# Binding GldH along its strands and loops

A tryptophan on a strand of the gliding motility lipoprotein GldH offers a broad ring for a partner to lie against, and our 91-residue minibinder starts with its N-terminal tail across it. The structures and outcomes here all come from prediction, and none from experiment.

Target sequence: MNKLVAFFLLSVMFVSCESNTVFSETQSMEDYWGAGEVVEFKLPQMDSLKNYNLFLNIRNTNDYKFNNIFLIVSMNFPHGKTVTDTLEYRMANPDGSWMGQGIGDIKENKLWYKEHVQFFEEGNYTVDIAQAMRNNGAVEGVTKLEGITDVGFSVEEAVKQ

Starting binder: EPQRPRVITPELVDDIQDVADDFDGDLGNPSEALEAIAAVLAKHGYRLDDDEDDDDAYDEQSIISALKQFKSEGNIDDLIAFLLSFRLVRA

That tryptophan is W112. Binder residues 2–8 run past it and along the target's T86–R90 strand, making backbone hydrogen bonds. Binder helix 5 and the following loop meet the target's F70 and its R134–V139 loop. Changes always refer to the binder, and each variant is made from the running best.

## Helix 5 beside R134

According to the structural model, L48F with A81R leaves binding essentially unaffected. Loop position 48 has no lasting target contact either way. The arginine at 81 packs against the target's R134, which alanine only grazed, but like charges may cancel the benefit. The starting design stays.

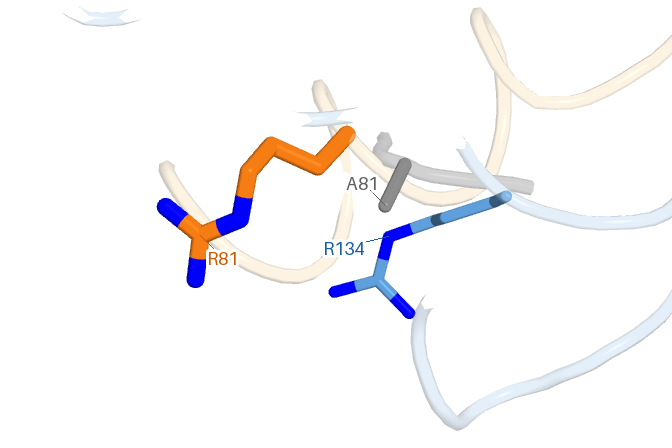
A81R beside target R134, with the old side chain gray, the new one orange and the target blue. These views use one predicted model apiece and draw its polar contacts as dashes; the text counts only contacts that most of the models share.

## The N-terminal tail on the strands

For predicted binding, R6P with F86Y is harmful. Binder R6 made a backbone hydrogen bond with the target's E88, and binder F86 lay against G137. The model cannot place this variant reliably, so I can only infer a cause: proline lacks the amide hydrogen used in strand pairing.

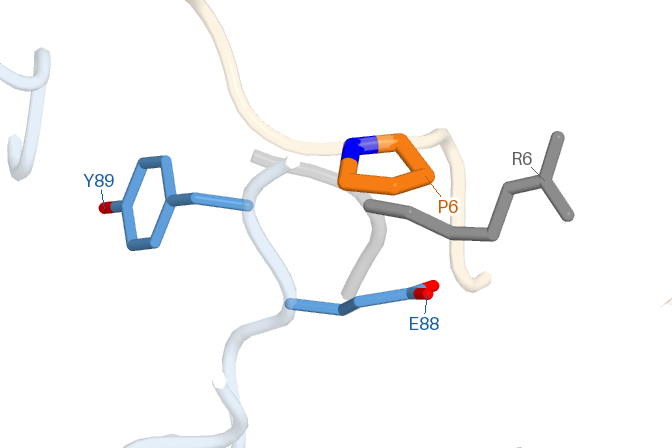
R6P with target E88 and Y89.

When Q3L, R4Q and F86K are introduced, predicted binding weakens. Q3 hydrogen-bonded to the backbone of the target's R90, which a leucine side chain cannot do, and R4 formed a salt bridge with the target's E115, which needs a charge. With no trustworthy pose, blame cannot be divided between these and the change beside G137.

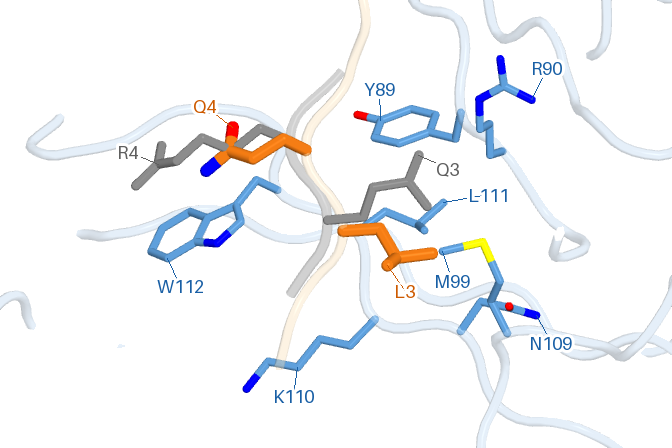
Q3L and R4Q among target Y89, R90, M99 and N109–W112.

The model has Q3F with L84F decreasing binding, again without a dependable pose. Position 3 loses its polar tip, and L84, in helix 5, previously packed on the target's F70. Either new ring might be too bulky.

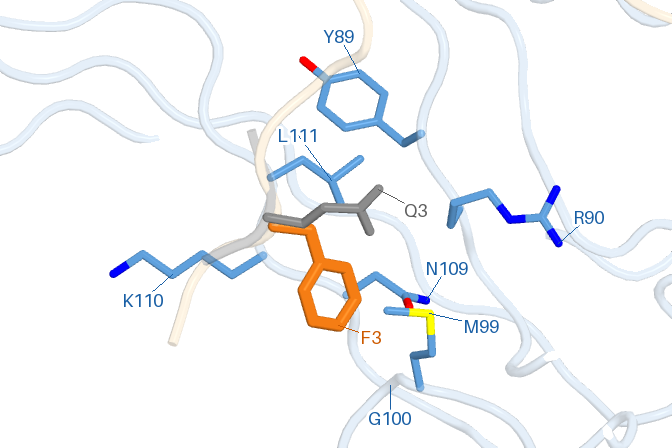
Q3F near target Y89, R90, M99 and L111.

P5E, I8A and R87Y together are predicted to be harmful, and the binder's placement is uncertain. P5 lay against the target's L87, Y89 and W112, a greasy patch that should suit a carboxylate poorly. Alanine offers less than I8 did for packing on the target's T86, while binder R87 only brushed N67.

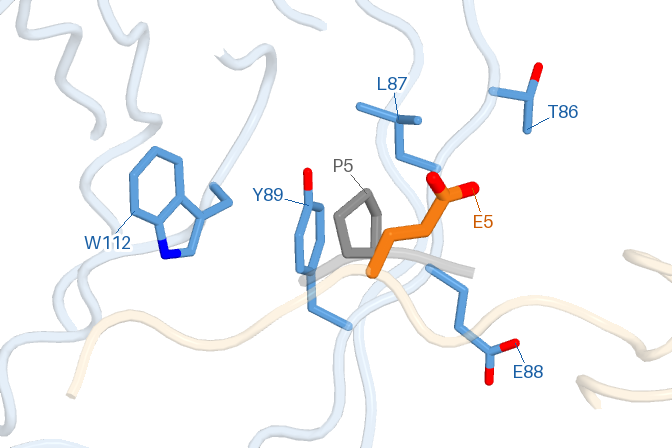
P5E with target T86–Y89 and W112.

With P2I, P5M and A57G, modelled binding is weakened and no pose is convincing. P2 packed on the target's F55, K110 and W112, and the backbone of A57 hydrogen-bonded to N136. Both proline replacements are hydrophobic, so perhaps the rings' shape and stiffness matter, though glycine could also loosen its loop. None of these tail variants is kept.

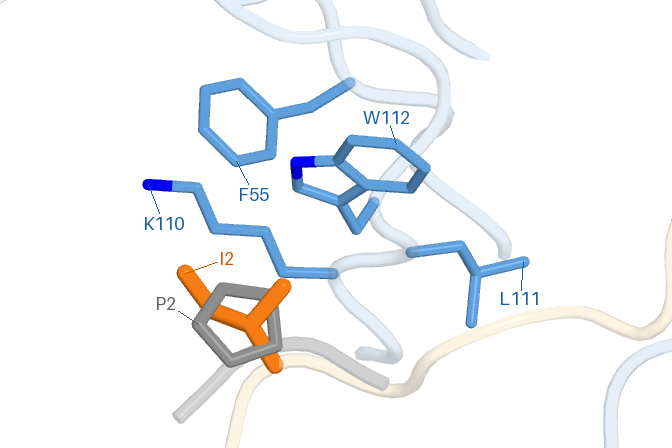
P2I with target F55, K110, L111 and W112.

## Helix 5 and the tail together

According to the model, R4E, A81I and F82Y greatly increase binding. I81 reaches the target's F70, a natural partner for a branched hydrocarbon. Y82 keeps the old ring's contacts with G137, A138 and V139, and E4 still lies on W112, without the E115 salt bridge.

Elsewhere, binder Q3 trades the target's Y89 for M99 and gains backbone pairing with K110, while the binder's own F70 meets V139. Better hydrophobic packing is a plausible explanation, but no change is isolated. All three are carried forward.

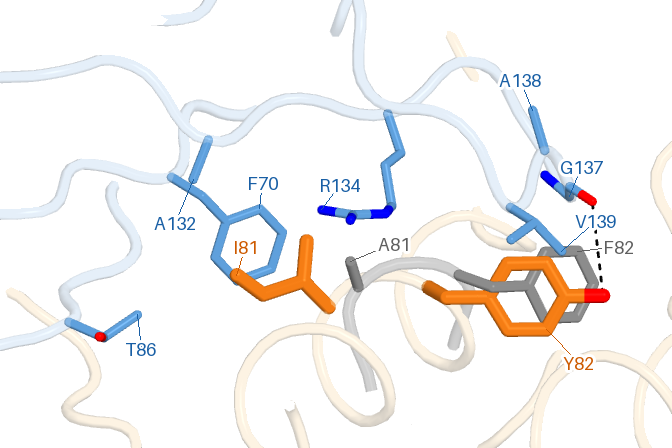
F82Y and A81I with target F70, R134 and G137–V139.

For modelled binding, Q3R, E4R and A66G are inconsequential. R3 keeps the backbone pairing and hydrogen-bonds to the target's N109 and R90 backbone, R4 restores the E115 salt bridge, and G66 in helix 4 loses a faint touch on V139. The added polar contacts bring no net gain, so the running best stands.

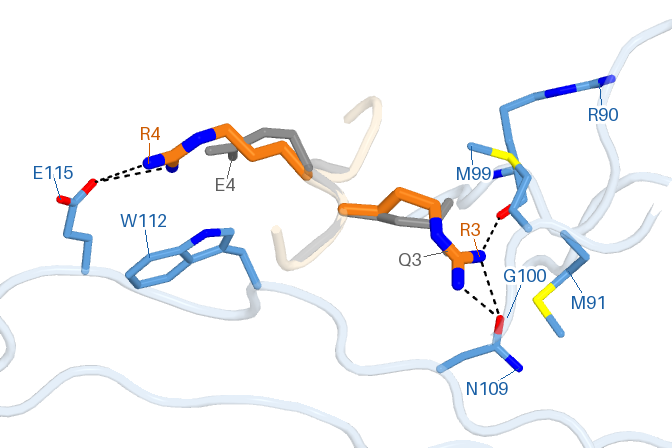
Q3R and E4R near target R90, M99, N109, W112 and E115.

## The binder's C-terminal loop and the R134 region

When F86K and L88N are introduced, predicted binding improves greatly, and both are kept. Binder L88 only grazed the target's N67. Asparagine packs on F66, pairs backbone to backbone with N67 and hydrogen-bonds to the backbone of R134, linking two target loops. Binder R87 also gains a backbone hydrogen bond to N67, and binder R90 reaches A92.

K86 gives up packing on G137 but retains the backbone bond to N136 that F86 makes in the running best. The contacts point to the small polar asparagine, although it is not tested alone. F86K also appeared in a weaker variant, so its company evidently matters.

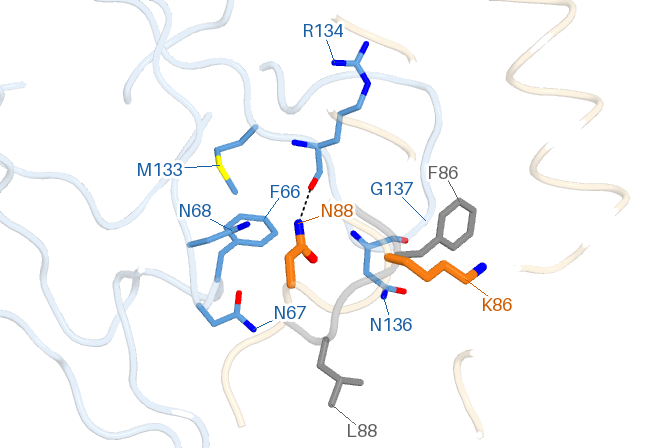
L88N and F86K with target F66, N67, R134, N136 and G137.

The model indicates that L48G with D78G increases binding, and this becomes the running best. Position 48 remains out of contact. In helix 5, G78 gives up aspartate's salt bridge and packing with the target's R134, while binder S85 now packs on that arginine. Removing the side chain may let R134 settle differently, but the contacts do not really explain the gain.

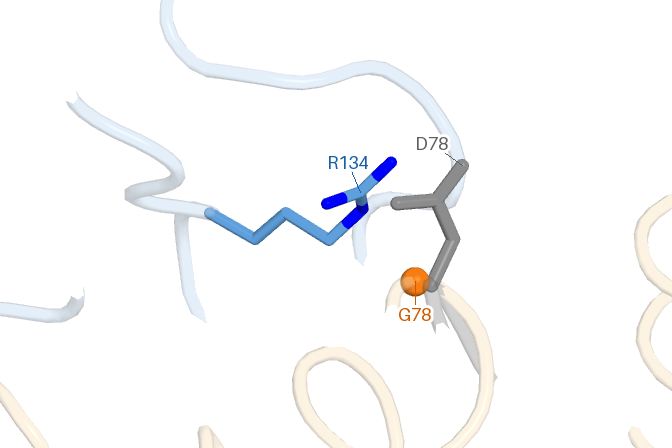
D78G beside target R134.

E73Q with S85I is predicted to be very harmful. Q73, in helix 4, gains a hydrogen bond to the target's E140, and I85 adds the target's F70 to serine's contact with R134. However, binder K86 and R87 lose their backbone bonds to N136 and N67. I suspect the branched side chain displaces the loop.

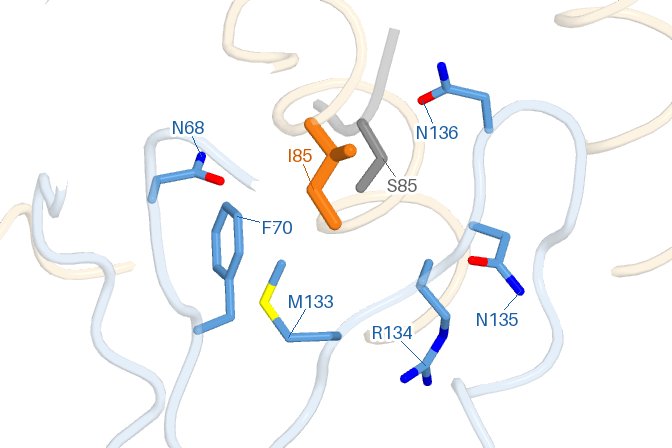
S85I with target N68, F70 and M133–N136.

When S85I is introduced with A91Q, modelled binding is weakened. I85 now lies on the target's F70 and N136 instead of R134, and the binder's terminal residue loses its light touch on P94–G96. Binder Y58 gains hydrogen bonds to N136 and G137, but I81 leaves R134 and the K86–N136 bond goes again.

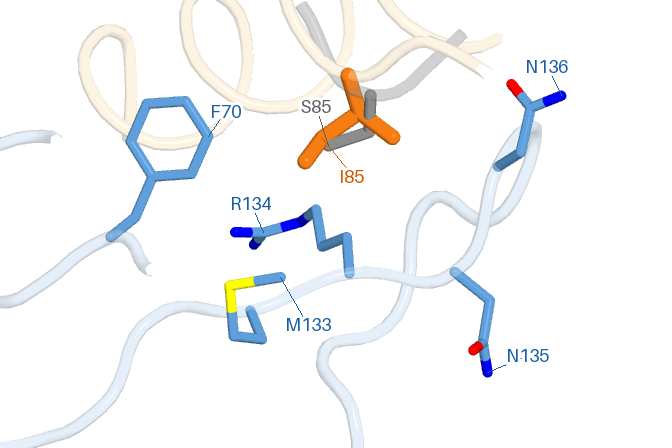
S85I with target F70 and M133–N136.

According to the model, N75D with S85I decreases binding. Binder D75 turns a glancing contact with the target's R134 into a salt bridge, and I85 packs on the target's F70 and R134. Yet the K86 and R87 backbone bonds and I81's contact with R134 all disappear, a cost the new charge pair apparently cannot cover.

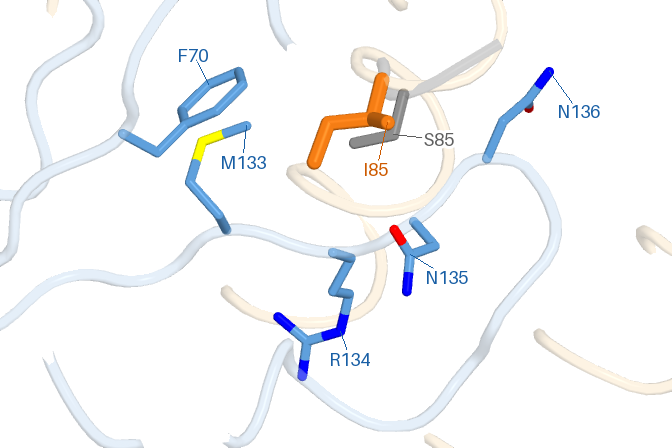
S85I beside target F70, R134 and N136.

## Helices 4 and 5 around V139

For predicted binding, A57Q, F70Y and Y82I are severely harmful. Position 57 has no lasting contact before or after. The binder's F70, in helix 4, packed on the target's R134 and V139, and tyrosine holds neither. I82 picks up R134 but loses V139.

Binder D77, S85 and K86 also lose their contacts with T86, R134 and N136, respectively. Both rings have left V139, which probably unseats the region, though I cannot separate their effects.

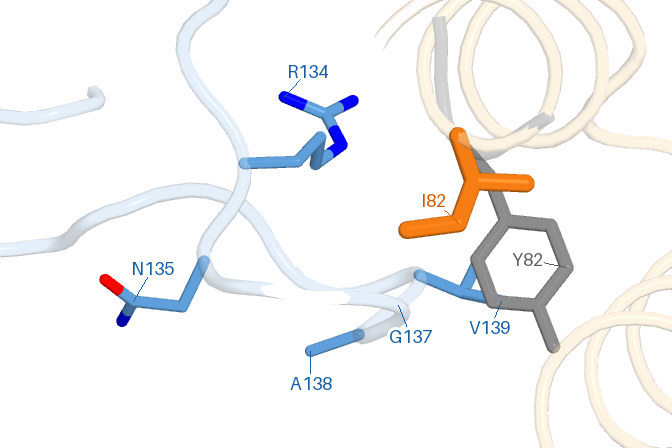
Y82I with target R134, N135 and G137–V139.

With Q69K and S85I, binding is predicted to weaken. K69, in helix 4, keeps glutamine's packing on the target's V139 and adds a salt bridge to E140. I85 contacts the target's F70, R134 and N136, while I81 loses R134. The backbone bonds survive here, so crowding around R134 may be part of the trouble.

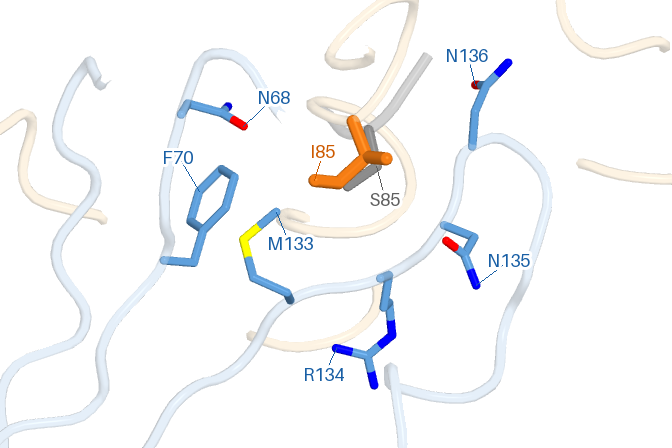
S85I among target N68, F70, R134 and N136.

The model finds that L27V with Q69K leaves binding about the same. Position 27 stays off the target, and K69 again bridges to E140. This suggests the lysine is tolerated and S85I caused the preceding loss.

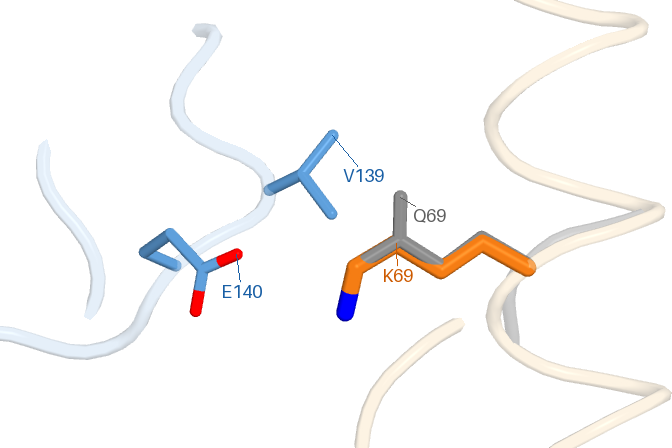
Q69K with target V139 and E140.

## The C-terminus beside P94

For computed binding, D50I with A91Q is inconsequential. Position 50, in helix 3, has no stable contact either way, and Q91 skims the target's P94 where alanine skimmed P94–G96. This again casts suspicion on S85I in the earlier pairing with A91Q.

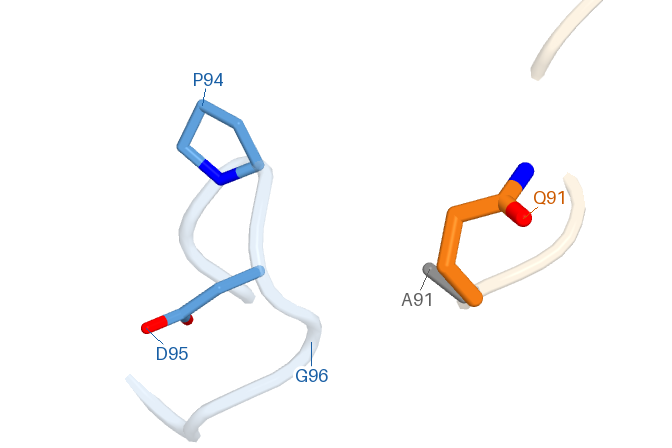
A91Q beside target P94, D95 and G96.

## What GldH wants from a binder

The best design carries R4E, L48G, D78G, A81I, F82Y, F86K and L88N. It has a confidently modelled interface and is predicted to bind far better than the start.

Final binder: EPQEPRVITPELVDDIQDVADDFDGDLGNPSEALEAIAAVLAKHGYRGDDDEDDDDAYDEQSIISALKQFKSEGNIDGLIIYLLSKRNVRA

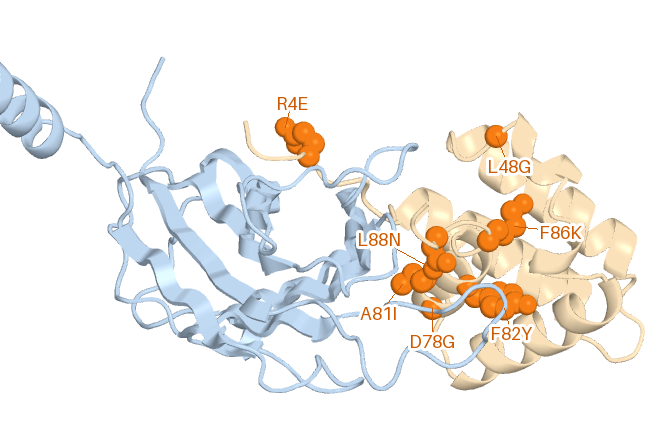
The final complex, with the target pale blue, the binder pale orange and side chains that differ from the start as orange spheres.

The predictions favor an extended tail paired with the target's T86, E88, K110 and W112. Keep prolines at binder positions 2 and 5 against the aromatics, a long polar residue at 3, a backbone amide hydrogen at 6 and isoleucine at 8. Either charge seems acceptable at 4.

They also favor hydrophobic I81 and L84 on the target's F70, and the rings of binder F70 and Y82 on V139. In the C-terminal loop, a small serine at 85 and asparagine at 88 accompany backbone bonds to the target's N67, R134 and N136, while binder R90 lies against F66 and W98.

Avoid isoleucine at 85, present only in variants with weaker predicted binding, and be wary of trading backbone hydrogen bonds for extra packing. Added salt bridges to the target's E115, R134 or E140 came with no predicted gain.